Engineer: The target is dihydrofolate reductase from Cytophagales, and the site poses a mixed chemical problem. Its middle is greasy, with Leu75, Leu87 and Leu90 beside the ring of Tyr59. Around that lie the polar Thr86 and Thr89 and the acidic Glu70, Glu82 and Asp85. A binder has to bury the greasy part without mishandling the charged rim. Here are the two chains.

Target sequence: MKITAIVAVDKNGAMGVENRLLCHLPDDLKFFKERTLGKTVIMGRRTFESIGKPLPNRYNIILTRQSTYEVDNCLIKHSIPECIDTLETLRGKDEEVFIIGGASIFEQTLAKWDKIILTVIDHEFTEADAFFPNFEAIYNNNSKGGGWNSKKLLLNHTIDERHKYSYSVYEICRDRRYTSKQSQIRQFQFI

Starting binder, 63 residues: MKKMTIDKAIDSMAQRVMRAQPETKEDALAYMKELFEEYKKYNPELTEEDFNKAVKLYFFFTK

Folding the sequences together gives this model.
Amino acid sequence: MKITAIVAVDKNGAMGVENRLLCHLPDDLKFFKERTLGKTVIMGRRTFESIGKPLPNRYNIILTRQSTYEVDNCLIKHSIPECIDTLETLRGKDEEVFIIGGASIFEQTLAKWDKIILTVIDHEFTEADAFFPNFEAIYNNNSKGGGWNSKKLLLNHTIDERHKYSYSVYEICRDRRYTSKQSQIRQFQFI
Amino acid sequence: MKKMTIDKAIDSMAQRVMRAQPETKEDALAYMKELFEEYKKYNPELTEEDFNKAVKLYFFFTK
């Protein structure tokens, strides 16, 4: 099973403010739809409630500790292992699954990600209160990033009449052969 | 014996119906009911709520 985090951040890794997106980027939303269409998306309860409805033509899984939480046309799960077990049983071990937030879900799933699709907005939103985990280490591809050893630019988007800010989209991949014991040794600095 | 957790039993029933590839919703439900009665023999704690969860799970992935 391939686990992909997909997110839009500012220059400092900020994702949102008061349970809202930082800004409106309609072409990035179109890109998000195209990459996730027909796939499984996993999100926290707050993220779902901010979206307001299930994402069309996708298998929507809401992760929450609330045992009685139910939403029509969504699957409710209560832990990441439970989520993965069901998906491997019913979708298979080669399925690509998307983690779409929020911050708590990204934190809980970080160790399991194989790939990140990262939109970086050319602006700093100083009011932001939600942040993508390990952004600097992952984005700068340094030895502290946990084996994120590949960063590929997928597109650049300029400012236009519908986009107040320019942005770039990256695909960042992990090779797990480099993330285990060697990563721990190399991250330790002696001065 | 087949002493599985309730969650694993639900997933297993949904998987078996998916693999059978029933032609109609009625065929899917009939097979699910047959599996539910079979699974209760080894997991007597299974309830009608668990059956309904297996049905929901099946249709969630086959729509």

Analyst: Everything discussed here, structures and outcomes alike, is computed; no assay stands behind it. In the starting model, two binder helices cover the site. Helix 1 runs along the target helix that holds Glu82, Thr86 and Leu90. Helix 3 brings Leu57, Phe60 and Phe61 to the greasy middle.

Engineer: The first candidate carries two replacements on the binder's helix 1, p.Asp11Arg and p.Ala14Ser. What do the old residues do?

Analyst: Asp11 hydrogen-bonds to the target's Thr86 and rests against it, while Ala14 sits on Leu90. With both replaced, predicted affinity falls sharply, and the starting binder remains the working design. The model no longer settles on a trustworthy binding arrangement, so there are no new contacts to read. One plausible reason is that Arg11 is much larger than Asp11 and reverses its charge, at a spot where the old residue fits closely. The pair is tried together, so Ser14 can't be cleared or blamed.

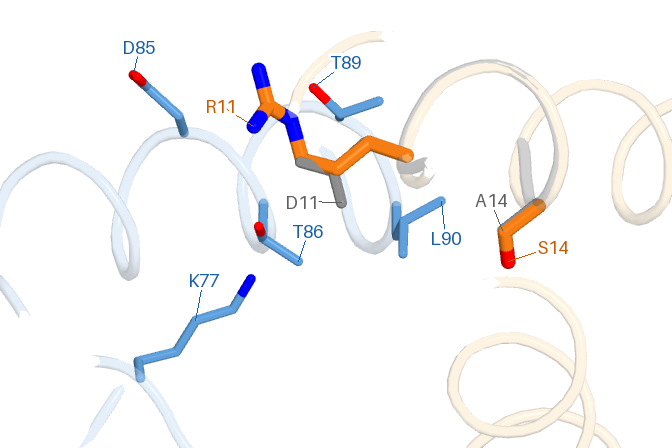
Binder replacements p.Asp11Arg and p.Ala14Ser, modelled on the earlier pose, with old side chains in gray, new ones in orange, and target residues Thr86, Thr89 and Leu90 among those in blue. Throughout, dashed lines are the polar contacts of just the one model drawn; the text follows the consensus of the predictions, so the two can differ.

Engineer: Next come p.Asp7Glu on helix 1 and p.Phe60Leu on helix 3. What is at stake at each position?

Analyst: Asp7 sits near the target's Glu82, negative beside negative. Phe60 lies against Tyr59, Asn60, Cys74 and Leu75. This candidate is expected to hurt badly, so the working design stays put. Again no dependable pose emerges. Leu60 is still greasy but lacks an aromatic ring, which may matter beside Tyr59. Glu7 merely keeps the negative charge near Glu82, and the two effects can't be separated.

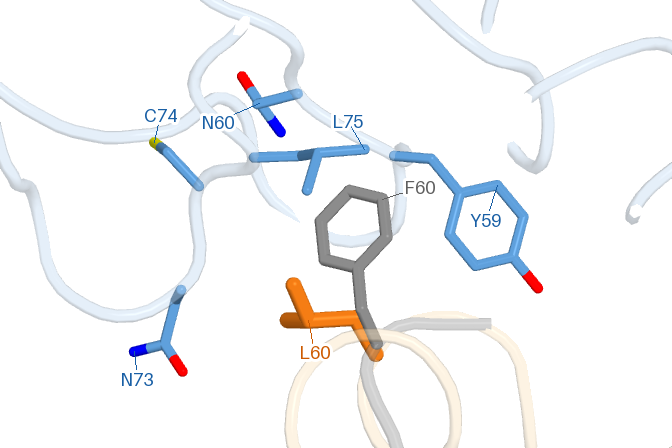
Binder replacement p.Phe60Leu, modelled on the earlier pose, with target residues Tyr59, Asn60, Asn73, Cys74 and Leu75.

Engineer: Now a single replacement, p.Gln15Ala, in the middle of helix 1. Gln15 looks useful on paper. Is it?

Analyst: Its side chain hydrogen-bonds to the backbone of the target's Thr89, and it also touches Thr89 and Leu90. Even so, predicted affinity rises when it goes, and the candidate with Ala15 becomes the working design. Ala15 still rests on Leu90, though the neighboring Ala14 loses its own steady contact there. The likely reason is that a small nonpolar residue suits the surface near Leu90 better than a longer polar one, enough to outweigh the lost hydrogen bond.

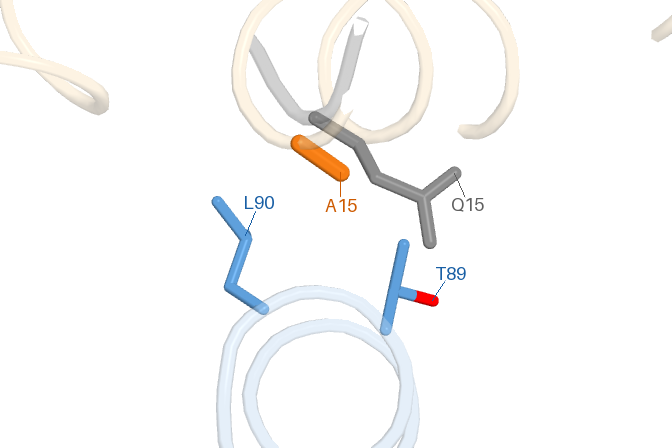
Binder replacement p.Gln15Ala, with target residues Thr89 and Leu90.

Engineer: With Ala15 in place, the next candidate adds p.Asp7Lys on helix 1 and p.Tyr31Lys on helix 2. Do either of the old residues touch the target?

Analyst: Neither makes a steady contact in the working design, although Asp7 starts out close to Glu82. The pair is expected to help, and both replacements are carried forward. Lys7 now lies against Glu82 and forms a salt bridge with it, while Lys31 still touches nothing on the target. Opposite charges attracting at position 7 is the natural explanation. It remains an inference, because Tyr31 changes at the same time.

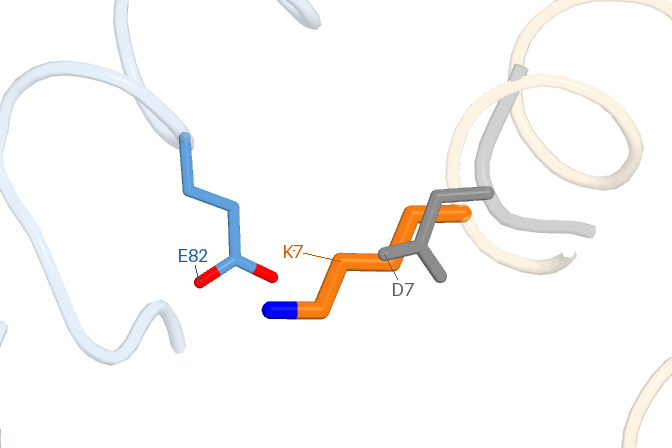
Binder replacement p.Asp7Lys, with target residue Glu82.

Engineer: If a small nonpolar residue works at 15, what about a larger one? This candidate has p.Ala15Leu together with p.Met18Val, both on helix 1.

Analyst: Ala15 touches the target's Thr89 and Leu90, and Met18 rests on Leu90. Predicted affinity drops steeply with the two replaced, so the working design keeps Ala15 and Met18. The modelled complex loses its reliable arrangement. Leu15 may simply be too bulky for a place where Ala fits, though Val18 also changes the shape of the contact with Leu90 and could share the blame.

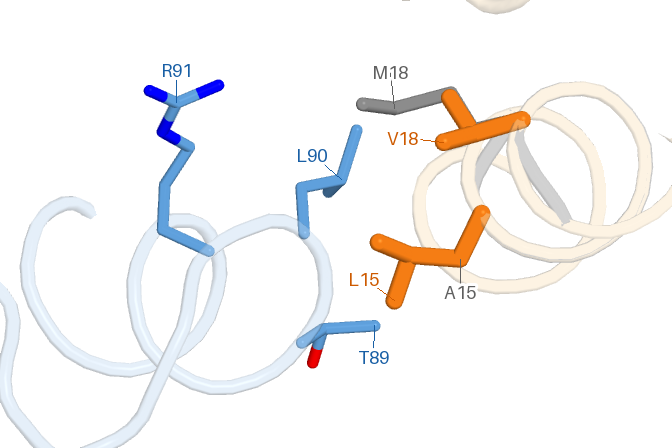
Binder replacements p.Ala15Leu and p.Met18Val, modelled on the earlier pose, with target residues Thr89, Leu90 and Arg91.

Engineer: A broader candidate follows: p.Met18Ile on helix 1, then p.Lys56Arg, p.Leu57Ala and p.Phe60Leu on helix 3. Which contacts does that put at risk?

Analyst: Most of the greasy ones. Met18 covers Leu90. Leu57 sits among Leu75, Thr86 and Leu90, and Phe60 reaches Tyr59, Asn60, Ile61, Asn73, Cys74 and Leu75. Lys56 only grazes Glu70. The set is expected to hurt severely, and the working design is unchanged. No convincing pose survives. The probable reason is lost nonpolar bulk, since Ala57 is much smaller than Leu57 and Leu60 lacks the ring of Phe60. Four replacements at once don't show which matters most.

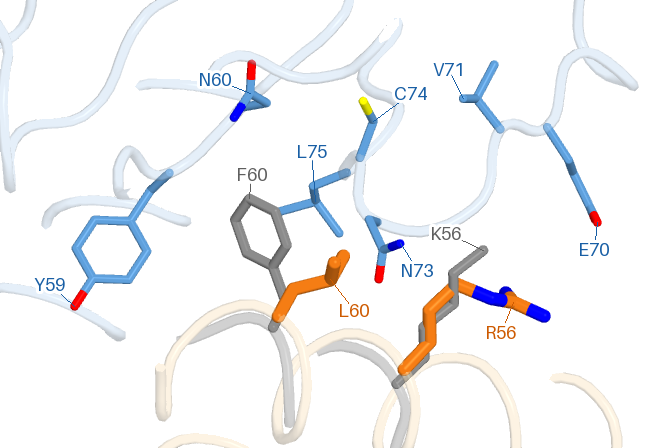
Binder replacements p.Phe60Leu and p.Lys56Arg, with target residues Tyr59, Asn60, Glu70 and Leu75 among those drawn.

Engineer: Another four: p.Lys7Leu and p.Ala15Arg on helix 1, with p.Phe60Tyr and p.Phe61Val on helix 3. Phe60 at least stays aromatic here.

Analyst: It does, but three other contacts change too. Lys7 holds the salt bridge to the target's Glu82, Ala15 touches Thr89 and Leu90, and Phe61 lies against Tyr59, Leu75, Leu87, Leu90 and Arg91. Once more predicted affinity falls a long way, and nothing is carried forward. The interface can't be modelled with confidence. Val61 is far smaller than Phe61 and has no ring, so it may leave the greasy middle poorly covered. Whether Tyr60 would be acceptable alone stays unknown.

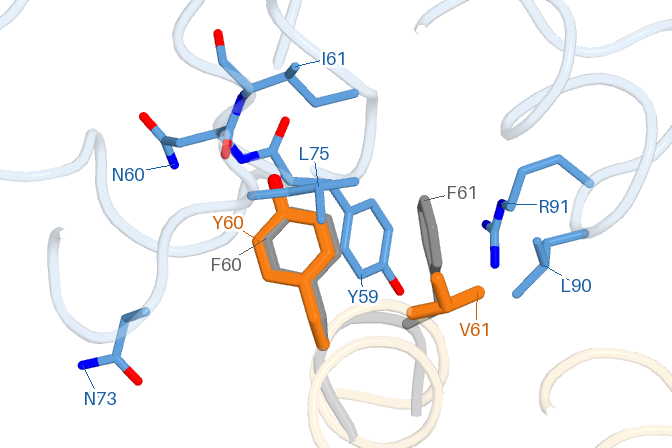
Binder replacements p.Phe60Tyr and p.Phe61Val, modelled on the earlier pose, with target residues Tyr59, Leu75, Leu90 and Arg91 among those drawn.

Engineer: Back to helix 1, with p.Lys7Val and p.Asp11Tyr. What does the working design have at those two places?

Analyst: Lys7 pairs with Glu82. Asp11 hydrogen-bonds to Thr86 and also touches Thr89 and Leu90. Replacing both is expected to hurt a great deal, leaving the working design as it is. The predicted binding arrangement becomes unreliable. Val7 carries no charge to answer Glu82, which is a reasonable suspect, but Tyr11 is also much bulkier than Asp11, and the candidate doesn't separate them.

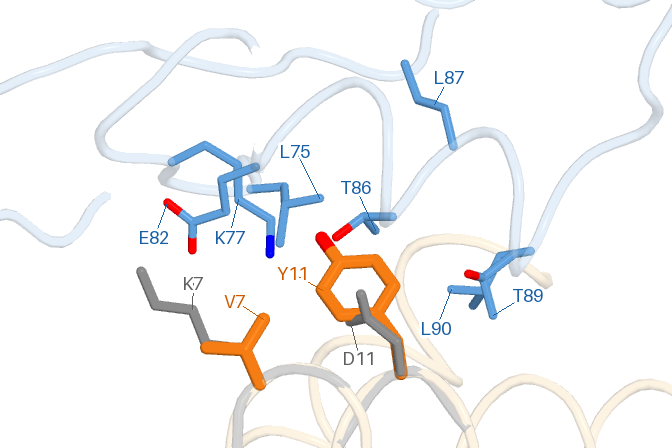
Binder replacements p.Asp11Tyr and p.Lys7Val, modelled on the earlier pose, with target residues Glu82, Thr86, Thr89 and Leu90 among those drawn.

Engineer: Here is a replacement on its own, p.Met18Gln. Met18 rests on the target's Leu90, so this swaps a nonpolar side chain for a polar one of similar length.

Analyst: Predicted affinity stays about level, and the working design keeps Met18. Gln18 makes a hydrogen bond from its side chain to the backbone of Leu90, and Ala14 regains contact with Leu90. Those gains probably offset the nonpolar contact that Met18 gives up.

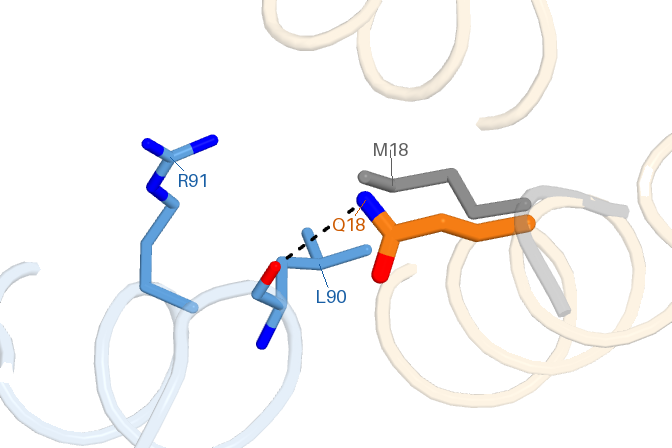
Binder replacement p.Met18Gln, with target residues Leu90 and Arg91.

Engineer: The next candidate has p.Asp11Arg again, now with p.Ala14Glu, p.Lys56Thr and p.Leu57Lys. What do these residues contribute beforehand?

Analyst: Asp11 has its hydrogen bond to Thr86 and touches Thr89 and Leu90. Leu57 is buried against Leu75, Thr86 and Leu90. Ala14 and Lys56 make only marginal contact, with Leu90 and Glu70 respectively. The group is predicted to bind far more weakly, so all four are dropped. No firm pose remains. Lys57 would place a charge among nonpolar neighbors, a likely source of trouble, though Arg11 and Glu14 change the charge pattern as well.

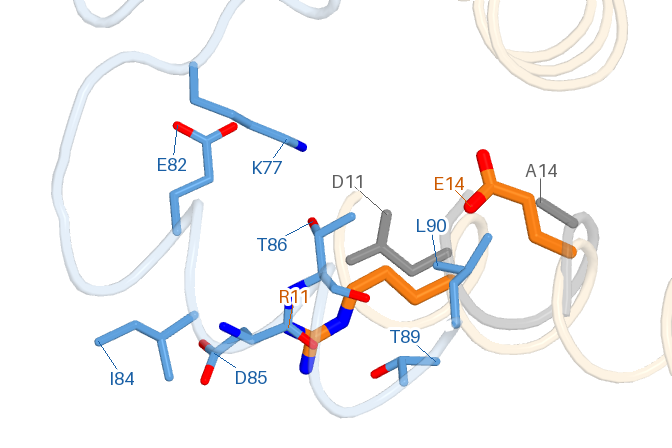
Binder replacements p.Asp11Arg and p.Ala14Glu, modelled on the earlier pose, with target residues Glu82, Asp85, Thr86 and Leu90 among those drawn.

Engineer: At the end of the chain, consider p.Lys63Gln alone. Does Lys63 do anything?

Analyst: Its side chain hydrogen-bonds to the backbone of the target's Asn73. Still, the replacement makes next to no difference to predicted affinity, and Lys63 stays in the working design. Gln63 has no steady contact. The lost hydrogen bond seems to be worth little, perhaps because it lies at the tail of the chain.

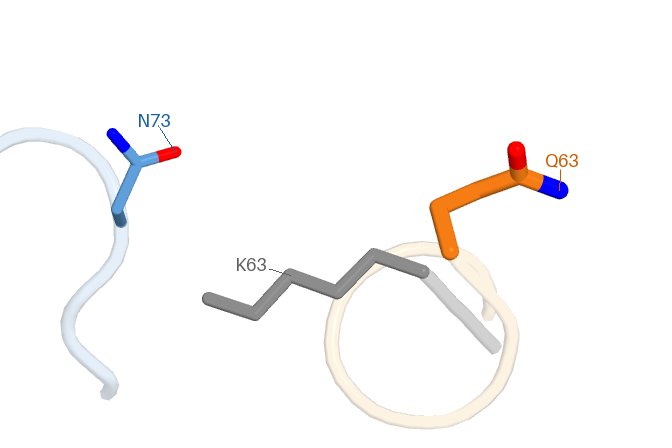
Binder replacement p.Lys63Gln, with target residue Asn73.

Engineer: And p.Asn52Lys, on helix 3?

Analyst: Asn52 has no steady contact with the target. Predicted affinity barely moves, and Asn52 is kept. Lys52 finds no partner either, which fits a position away from the interface.

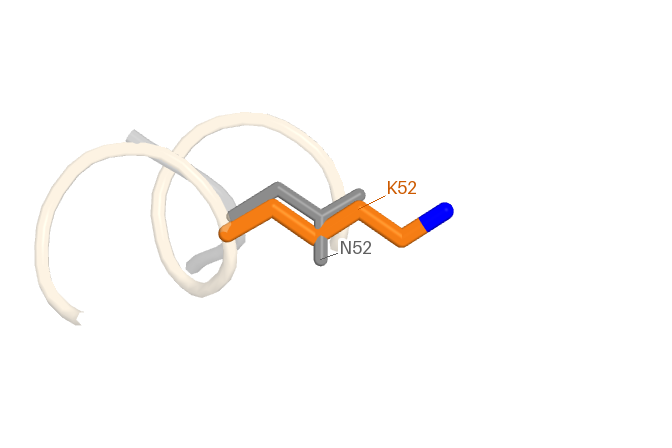
Binder replacement p.Asn52Lys, with no target residue close enough to be drawn.

Engineer: Four replacements come next: p.Lys7Arg, p.Ala14Glu and p.Met18Arg on helix 1, and p.Phe61Leu on helix 3. Arg7 would at least preserve the positive charge.

Analyst: Yes, opposite Glu82, where Lys7 has its salt bridge. Ala14 just grazes Leu90, Met18 rests on it, and Phe61 spans Tyr59, Leu75, Leu87, Leu90 and Arg91. The combination is expected to hurt heavily, and the working design stands. The model loses confidence in how the chains meet. Glu14 and Arg18 both bring charge towards the nonpolar Leu90, which may be costly, but Leu61 also removes a ring, so the cause remains shared.

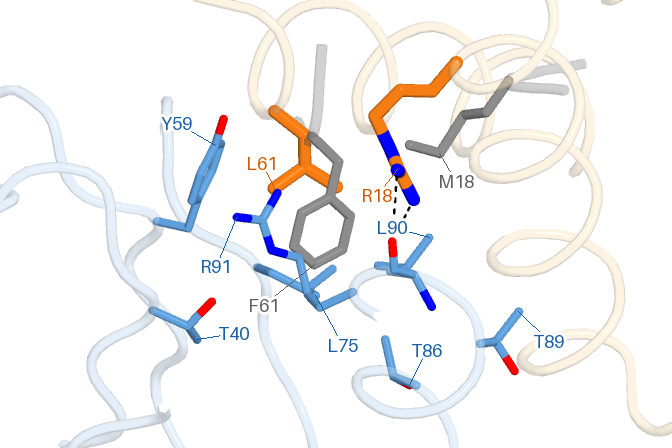
Binder replacements p.Phe61Leu and p.Met18Arg, with target residues Tyr59, Leu75, Leu90 and Arg91 among those drawn.

Engineer: What about p.Gln21Lys, in the loop after helix 1?

Analyst: Gln21 doesn't reach the target in any lasting way. The change is predicted to be neutral, so Gln21 remains. Lys21 makes no steady contact, and nothing at the interface gives it a reason to matter.

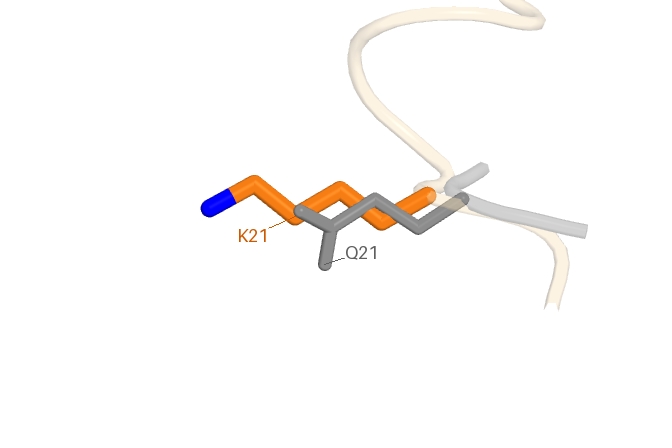
Binder replacement p.Gln21Lys, with no target residue close enough to be drawn.

Engineer: Now a set away from the main contacts: p.Glu23Lys in a loop, p.Glu37Pro and p.Tyr42Ala on helix 2, and p.Lys53Glu on helix 3.

Analyst: None of the four old residues has a steady contact with the target. Predicted affinity rises, and the whole set enters the working design. The contacts don't explain it. Lys23, Pro37 and Ala42 touch nothing, and Glu53 ends up near Glu70, a like charge that would normally be unhelpful. The gain belongs to the set, not to any one member.

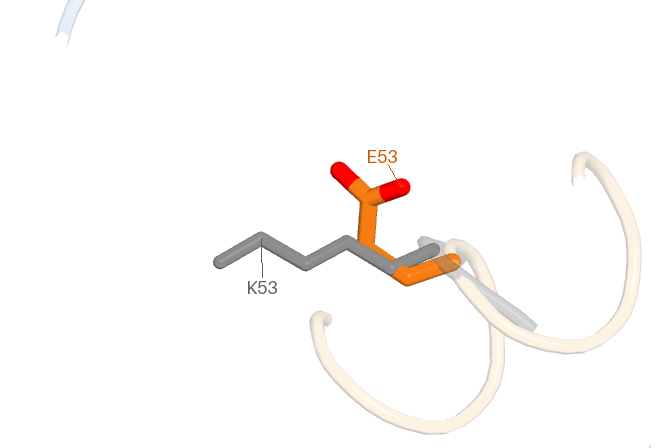
Binder replacement p.Lys53Glu, with no target residue close enough to be drawn.

Engineer: Where does that leave the design overall?

Analyst: This working design is the best of all the candidates, with a predicted affinity far above the starting binder's and a confidently modelled interface. It carries Lys7, Ala15, Lys23, Lys31, Pro37, Ala42 and Glu53.

Best binder sequence: MKKMTIKKAIDSMAARVMRAQPKTKEDALAKMKELFPEYKKANPELTEEDFNEAVKLYFFFTK

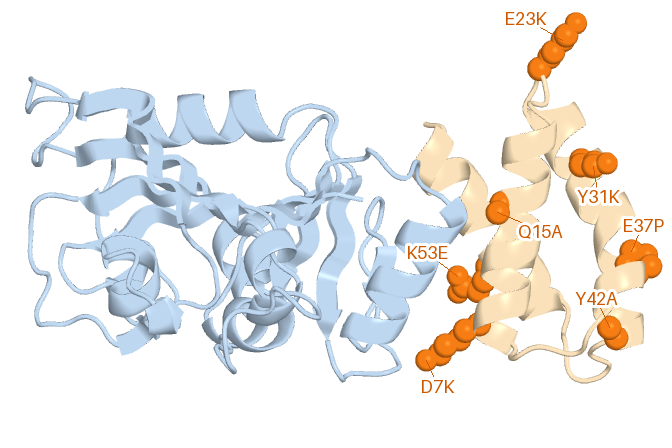
The whole complex, with the target in pale blue, the binder in pale orange, and the side chains that differ from the start as orange spheres.

Engineer: So what does this target want from a binder?

Analyst: The predictions favor a greasy center on helix 3. Leu57, Phe60 and Phe61 cover Tyr59, Leu75, Leu87 and Leu90, and every candidate that alters any of them does badly, though always alongside other changes. Large nonpolar side chains, aromatic at 60 and 61, are the safer choice.

On helix 1, the predictions favor Lys at 7, facing Glu82. Arg7 appears only in a failing group, so it isn't ruled out. Asp11 is best kept beside Thr86, as Arg and Tyr both fail there in company. Position 15 has the clearest lesson, because Ala beats Gln with nothing else changed. Larger Leu and Arg occur only in failing sets. Position 18 accepts Met or Gln, while Val, Ile and Arg remain doubtful.

What to avoid is charge pushed towards Leu90 or Leu75, and lost bulk in the greasy center. Positions 21, 52 and 63 matter little in the replacements tried. The gain from changing 23, 37, 42 and 53 together is a reminder that contacts alone don't account for every prediction.